Mutating a nanobody against a Vallitalea head decoration protein

The target was the head decoration protein from Vallitalea, possibly a single domain of it: MINLHNTIGEFVPDKLIADTQIPIRLEGIVLEKGQSVLKRGTLLGRKESDGLYKIVNKASSDGSQKPICVLTDDVDTGDDSAVKDVRTTAYLSGVFNQNALIIEGNGEPVDFKEELRDRSIYLENTK

The starting binder was this nanobody, numbered sequentially along its chain: QVQLVESGGGLVQPGGRLRLSCAASGFISSILLMQWYRQSPGTERELVAAISRYGDFIDYGDSVKGRFTISRDNAKTTVYLEMNSLKPEDTATYYCSALTLRGKYWGRGTQVTVSS

Backbone model:
Amino acid sequence: MINLHNTIGEFVPDKLIADTQIPIRLEGIVLEKGQSVLKRGTLLGRKESDGLYKIVNKASSDGSQKPICVLTDDVDTGDDSAVKDVRTTAYLSGVFNQNALIIEGNGEPVDFKEELRDRSIYLENTK
Amino acid sequence: QVQLVESGGGLVQPGGRLRLSCAASGFISSILLMQWYRQSPGTERELVAAISRYGDFIDYGDSVKGRFTISRDNAKTTVYLEMNSLKPEDTATYYCSALTLRGKYWGRGTQVTVSS
């Protein structure tokens, strides 16, 4: 009997991780609802008031303007009607392709290079 | 490449238990994190549990913490999700995923239905 069932699922390639010479550390986090779909590679900061994570925006003043980790997976946090914050995982350390990182608003991820380095998050410019 | 094969889904009564398995094959040395996600129709995909390559990082979704346990075998080729005290809210398609250096692989999913 030929088995025609294909158990191999979808592969979603990316270039986020640049190399593995620095240990990759992971943490569980909770994303604030209402940020729409956040993509793998989004830089995240933590709000001081409640500890929820948001996409980094330099214009923010709630603590989330300071990147502290990198989102591991695409996550739909919902729109304005969302009622539930979303648990996910994030990279706390590693070497990442700066061209695969994402922030909101003005600026570029590389603007945070020194701040991220202090957290063992290193950026490389790889194609 | 990595292949993921889920098994163990089914129909179970509230308060029951199931054990899901996800067998990984191929280039498994590239896997950083094995994950279980779930999704019901009309809802967003939700992280259920995650376990790192060496087991030194484990995390659970808030709605399943204390009821579900993720583990992996000695060969690190199979990841398990032991689901206890199942509720109708746990009804979903459960997906295994492997987060690798080059991207993310998904299994086909296995259905879990919790109904009297």
């Amino acid at each position: 009997m030929i088995n025609l069932h294909n158990t191999i699922g979808e592969f979603v390639p990316d270039k986020l991780i640049a190399d593995t010479q620095i240990p990759i550390r992971l943490e569980g986090i909770v994303l604030e609802k209402g940020q729409s779909v956040l993509k793998r590679g989004t830089l995240l900061g933590r709000k001081e008031s409640d500890g929820l994570y948001k996409i980094v925006n330099k214009a923010s003043s709630d603590g989330s303007q300071k990147p502290i980790c990198v989102l591991t997976d695409d996550v739909d946090t919902g729109d304005d009607s969302a009622v539930k914050d979303v648990r996910t995982t994030a990279y706390l350390s590693g070497v990442f392709n700066q061209n695969a990182l994402i922030i909101e608003g003005n600026g570029e991820p590389v603007d945070f290079k020194e701040e991220l380095r202090d957290r063992s998050i290193y950026l490389e410019n790889t194609k | 490449q990595v292949q993921l094969v889920e098994s163990g889904g089914g129909l179970v009564q509230p308060g029951g238990r199931l054990r899901l398995s996800c067998a990984a094959s191929g280039f498994i040395s590239s896997i950083l994190l094995m994950q279980w996600y779930r999704q019901s129709p009309g809802t967003e995909r939700e992280l259920v549990a995650a376990i790192s390559r060496y087991g030194d990082f484990i995390d659970y979704g808030d709605s399943v913490k204390g009821r579900f346990t993720i583990s992996r075998d000695n060969a690190k080729t199979t990841v398990y999700l032991e689901m206890n005290s199942l509720k109708p809210e746990d009804t979903a398609t459960y997906y295994c995923s492997a987060l690798t250096l080059r991207g993310k692989y998904w299994g086909r999913g296995t259905q879990v239905t919790v109904s009297s």

All structures and binding outcomes here are predictions from modeled complexes, and none was measured.

The first design was L33Y+R102E+Y105M. Binder residue L33, in CDR1, rested against the target's L26. In CDR3, R102 shared a backbone hydrogen bond with target D14, and Y105 lay against target F11. Applied to the starting nanobody, the set was predicted to disfavor binding, and it was dropped. The model could not place this binder reliably, so no single mutation could be blamed.

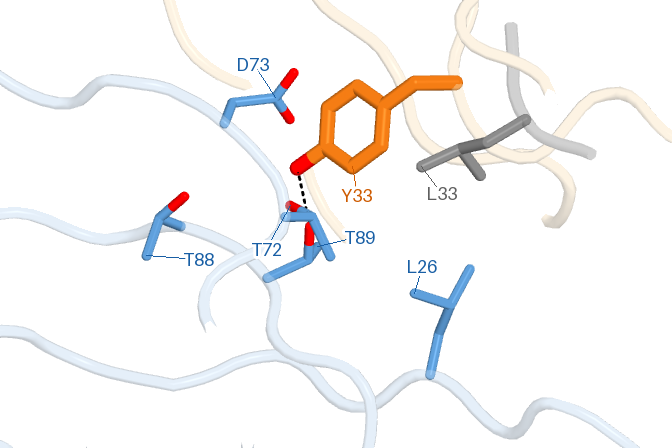
L33Y near target L26, T72 and T89, with the old side chain in gray, the new one in orange and target residues in blue. Here and below, any dashes link polar atoms that lie close in one sampled model; the discussion ignores those that don't recur across predictions.

Next came Q35K+F57L+G103S. The binder's Q35 hydrogen-bonded to target D73, its CDR2 residue F57 covered target L26, E27, G28 and T89, and its G103 grazed the target from F11 to D14. Checked in silico, the trio looked like a downgrade and was set aside. No dependable pose emerged. Leucine may have covered less of the surface than the ring did, though the other two mutations could also have been responsible.

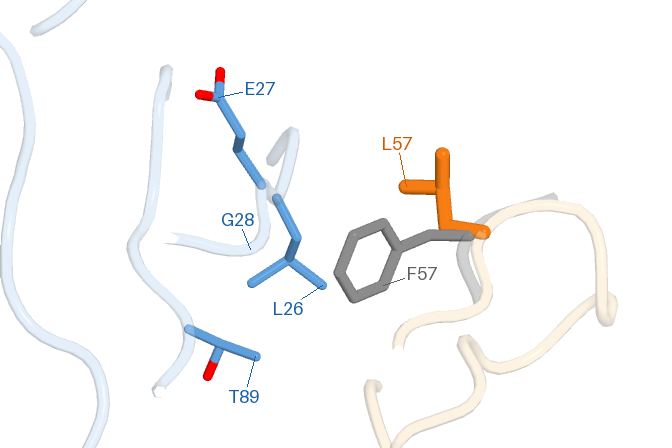
F57L, laid onto the earlier pose, beside target L26, E27, G28 and T89.

Y105A removed the CDR3 ring that lay against target F11. The binder bearing it was predicted to stick far better than the starting nanobody, and it became the current lead. Alanine still touched F11, and the binder gained contacts elsewhere: Q1 met F11 too, while L33 touched target T89 and Q35 hydrogen-bonded to it. The bulky tyrosine may have been keeping the binder from settling into place.

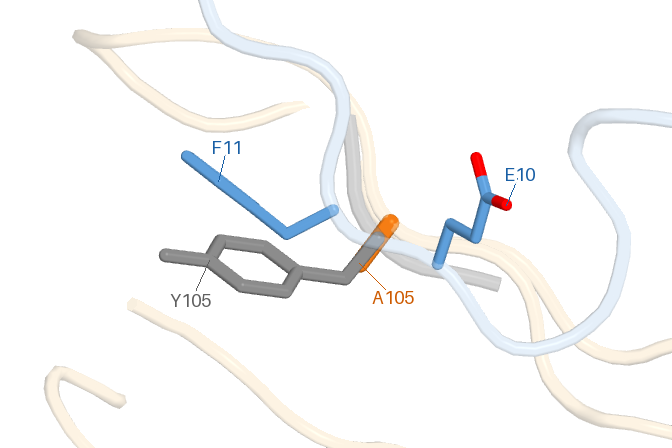
Y105A next to target E10 and F11.

A50V+L99W+L101R followed. The binder's A50, in CDR2, had no lasting target contact. In CDR3, L99 touched target T72, and L101 leaned on target I17 and T20. With these mutations, the modeled binder held the target more firmly, and all three were carried forward.

W99 reached target D14, R40 and D73 and hydrogen-bonded to D73. R101 kept the T20 contact and hydrogen-bonded to the backbone of target A18, while V50 only brushed T89. The binder's L32 and L33 picked up target T20 and Y91, respectively, but the recent L33 and Q35 contacts with T89 disappeared, as did one between binder L47 and target R87. Tryptophan offers a broad face and a hydrogen-bond donor, a plausible match for this polar patch, although this design could not separate the three contributions.

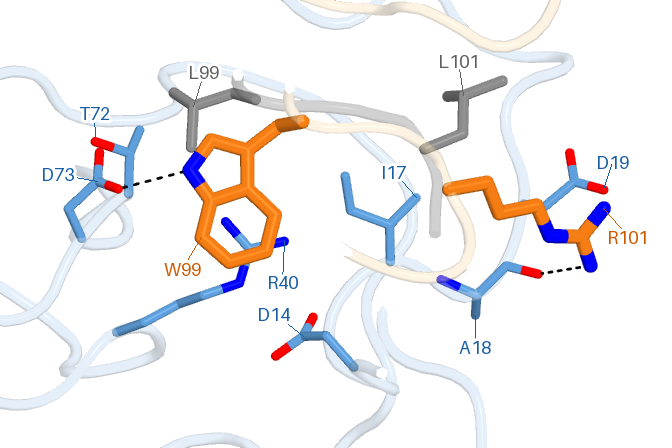
L99W and L101R among target D14, A18, R40 and D73.

L32E+W99L+A105Y changed the CDR1 leucine that touched target T20 and I24, the tryptophan spanning D14, R40 and D73, and an alanine that by now only skimmed target E10 and F11. Its predicted affinity came out far behind the current lead. E32 hydrogen-bonded to target Y91, L99 touched R40 and T72 without bonding to D73, and Y105 returned to F11. The binder's R101 gained target I17 but lost its bond to A18, and L33 lost Y91. Undoing two earlier mutations probably hurt, and so might placing a charge beside the target's hydrophobic I24.

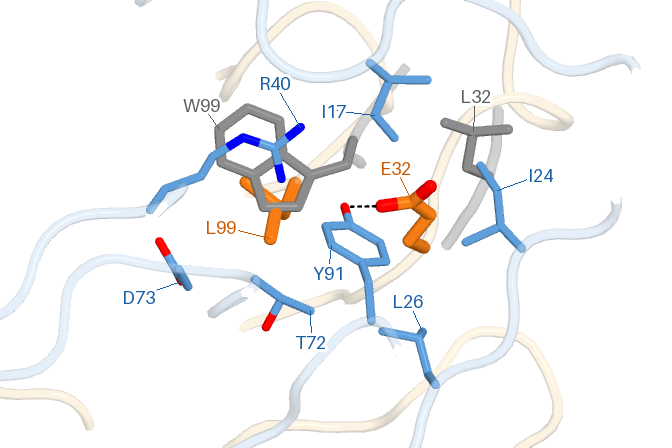
W99L and L32E with target I24, R40, T72, D73 and Y91.

R102E, on its own, reversed the charge of the binder residue whose backbone bonded to target D14. It was computed to be a strongly affinity-reducing change and was not kept. The complex had no trustworthy pose. A backbone bond needs no particular side chain, so repulsion between glutamate and the acidic D14 was a reasonable suspect.

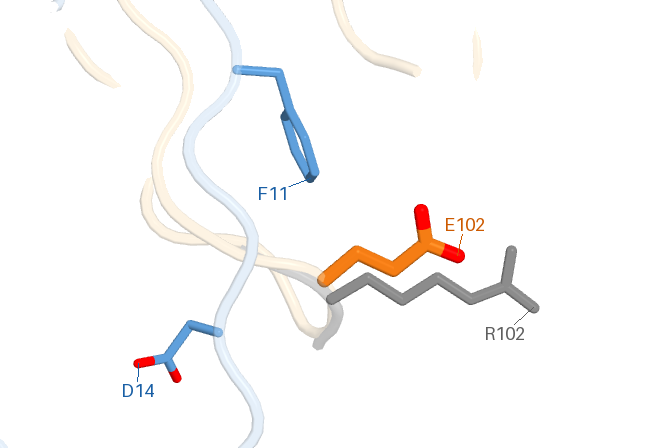
R102E, laid onto the earlier pose, near target F11 and D14.

L32I+W99P+R102D altered the binder's contacts with target T20 and I24, with the patch around D73, and with the D14 backbone, respectively. Applied to the current lead, it was predicted to disfavor binding heavily. I32 touched target I17 and I24, P99 scarcely reached R40 and Y91, and D102 kept the backbone bond. Binder L47 gained target T88, but L33 lost Y91 and R101 lost A18. Both the missing tryptophan and the acid near D14 could have contributed.

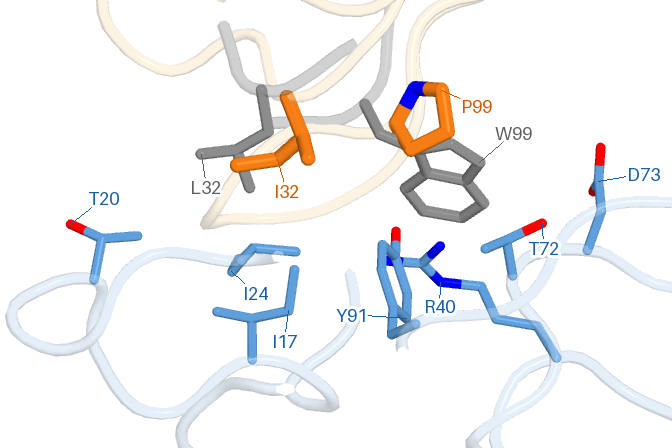
W99P and L32I with target I17, I24, R40 and Y91.

Y54D replaced a CDR2 tyrosine that had no persistent contact with the target. In silico it looked like an upgrade, and it became the current lead. The aspartate made no lasting contact either, so the contacts did not explain the gain.

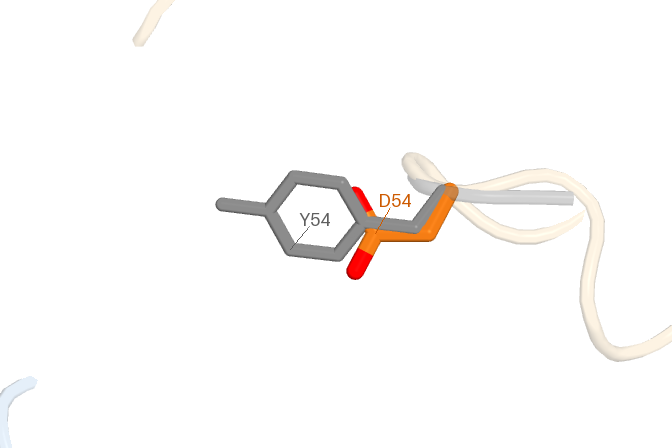
Y54D, with no target residue close enough to be drawn.

R102E was then tried on this new lead, where the arginine still shared its backbone bond with target D14. The binder bearing it was predicted to stick far worse than the current lead. In the model, E102 had left D14 and lay loosely near target K84 and R87, which suggested a different docking arrangement. That again fit an acid being unwelcome beside D14.

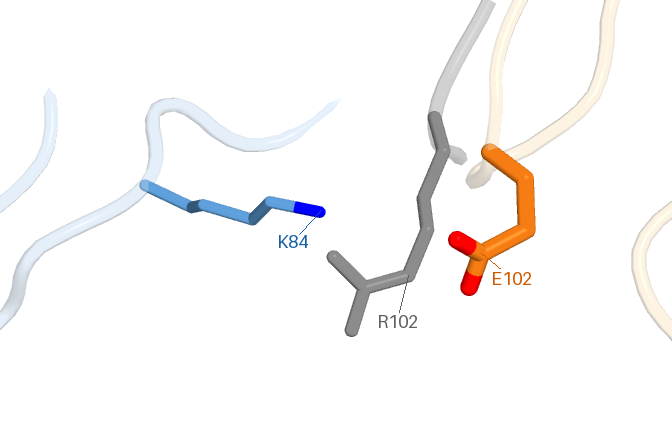
R102E near target K84, with the old binder laid onto the new pose.

F57V shrank the binder side chain that covered target L26, E27, G28 and T89. With it, the binder was expected to hold the target much less firmly, and the model found no convincing placement. Glycine leaves room for a flat ring to lie close to the target's strand, and a short, branched valine probably could not cover the same area.

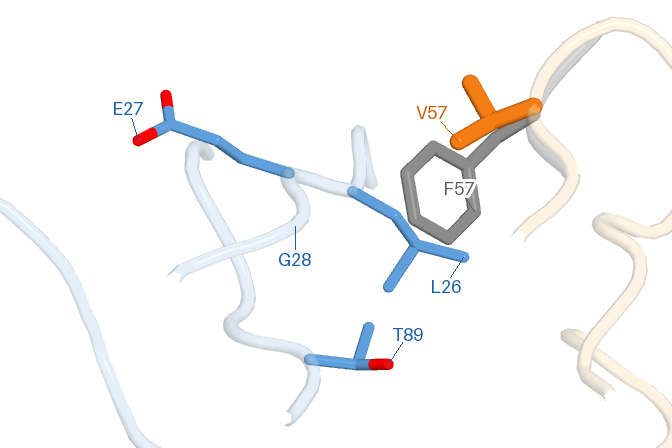
F57V, laid onto the earlier pose, against target L26, E27, G28 and T89.

R102K put lysine at the binder position that bonded to the backbone of target D14. Its predicted affinity came out about even with the current lead, which stayed unchanged. The backbone bond survived. Set beside the glutamate results, this suggested that charge mattered more here than the exact shape of arginine.

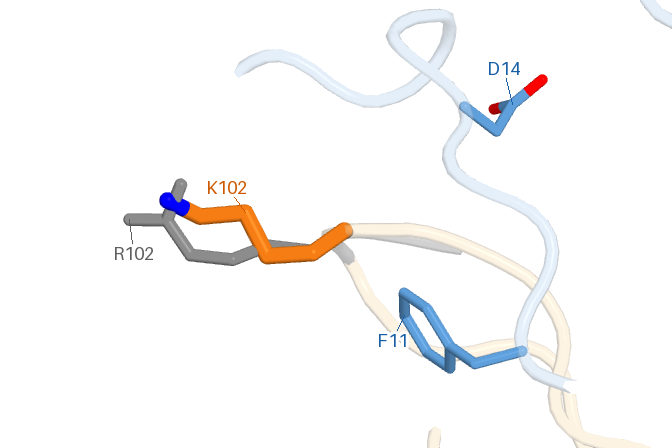
R102K beside target F11 and D14.

G103P changed the CDR3 glycine that lightly touched target F11, V12, P13 and D14. It was modeled as a strongly affinity-reducing change, with no reliable pose. This glycine sat between binder R102 and K104, which made backbone hydrogen bonds to target D14 and V12. Proline restricts the backbone and lacks an amide hydrogen, so it may have disrupted that pairing.

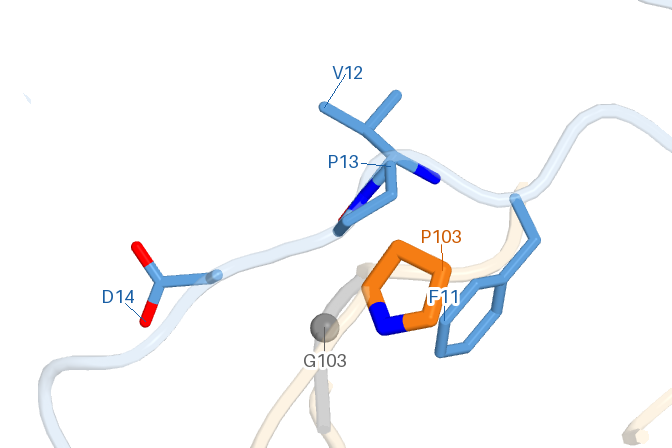
G103P, laid onto the earlier pose, along target F11, V12, P13 and D14.

W99D swapped out the binder tryptophan that touched target D14, R40 and D73 and hydrogen-bonded to D73. Applied to the current lead, it was predicted to disfavor binding sharply. No well-defined complex resulted. Aspartate likely gave up both the broad contact and the donor, while bringing negative charge toward two target acids.

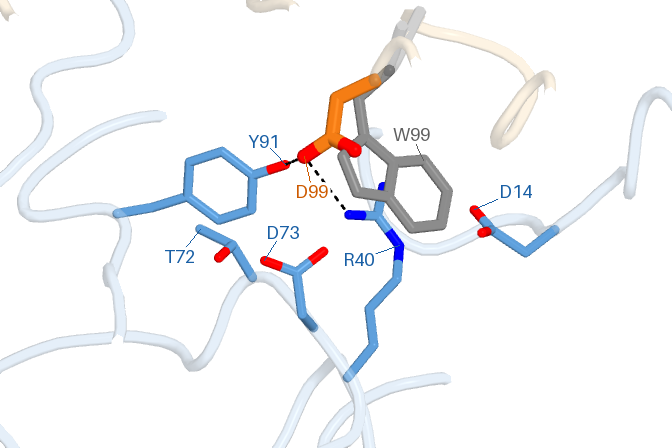
W99D among target D14, R40, T72, D73 and Y91.

R101L restored the binder's original leucine in place of the arginine that touched target T20 and bonded to the A18 backbone. Checked in silico, it looked like a wash, and R101 stayed. Leucine rested on target I17 and D19 instead, perhaps making up for the lost bond with nonpolar contact. This hinted that the earlier gain from A50V+L99W+L101R owed little to the arginine.

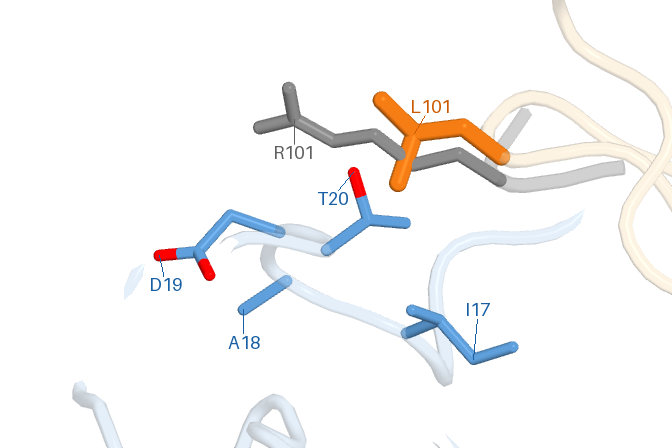
R101L beside target I17, A18, D19 and T20.

L32F+R101K+G103P changed the binder's leucine on target T20 and I24, its arginine at A18 and T20, and its glycine alongside F11 through D14. This binder was predicted to stick far worse than the current lead and could not be positioned with confidence. G103P had done similar damage alone, so little could be learned about the other two mutations.

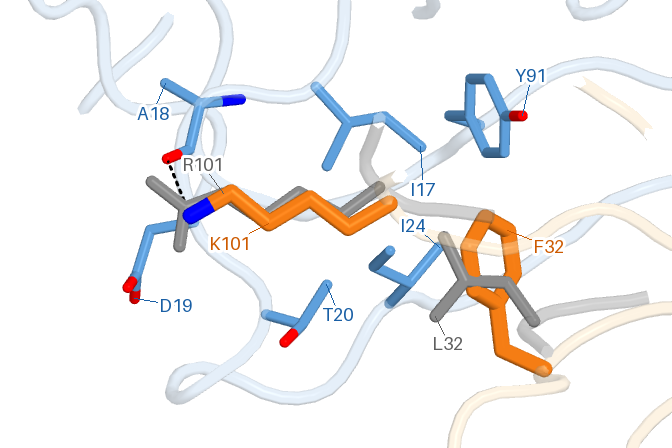
R101K and L32F near target I17, A18, T20, I24 and Y91.

W99P, by itself, replaced the binder tryptophan that bridged target D14, R40 and D73. With it, the modeled binder held the target far less firmly and had no credible pose. Proline could offer neither the reach nor the hydrogen bond of tryptophan, and it may also have distorted CDR3.

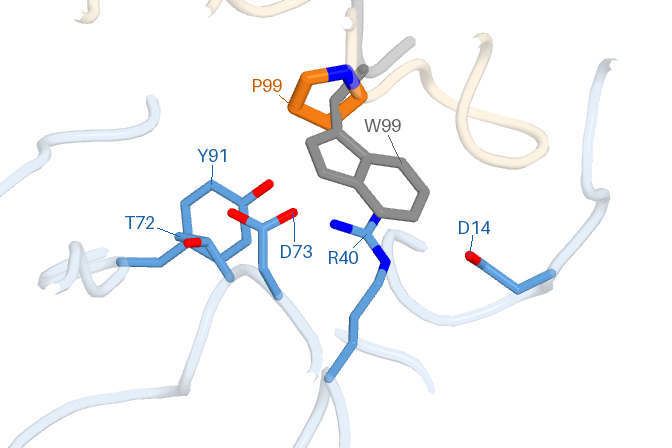
W99P among target D14, R40, T72, D73 and Y91.

The best design overall carried A50V+Y54D+L99W+L101R+Y105A. It had a confidently modeled interface and was predicted to bind far better than the starting nanobody: QVQLVESGGGLVQPGGRLRLSCAASGFISSILLMQWYRQSPGTERELVAVISRDGDFIDYGDSVKGRFTISRDNAKTTVYLEMNSLKPEDTATYYCSAWTRRGKAWGRGTQVTVSS

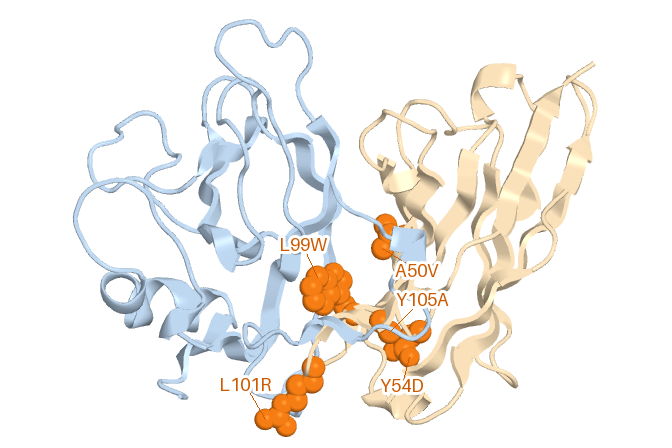
The whole final complex, with the target in pale blue, the binder in pale orange and the side chains that differ from the start as orange spheres.

Against this target, the predictions favored a binder with two aromatic anchors: W99 on the target's D14, R40 and D73, and F57 across its L26, E27, G28 and T89. They also favored backbone pairing, with binder R102, K104 and W106 bonded to target D14, V12 and E10. That stretch did best with a positive side chain at binder position 102, glycine at 103 and a small alanine at 105. Position 101 accepted arginine or leucine, and aspartate beat tyrosine at 54 for no visible reason.

Target D73 was a polar hub in the model, taking hydrogen bonds from binder Q35, Y37 and W99 and a salt bridge from K104. Binder D59 paired with target R87, and the leucines at binder positions 32 and 33 covered target T20, I24, L26 and Y91. None of Q35, Y37, K104, D59, L32 or L33 was mutated alone, so their importance was less certain. The predictions argued most clearly against acids at binder positions 99 and 102, proline at 99 and 103, a small side chain at 57, and tyrosine at 105.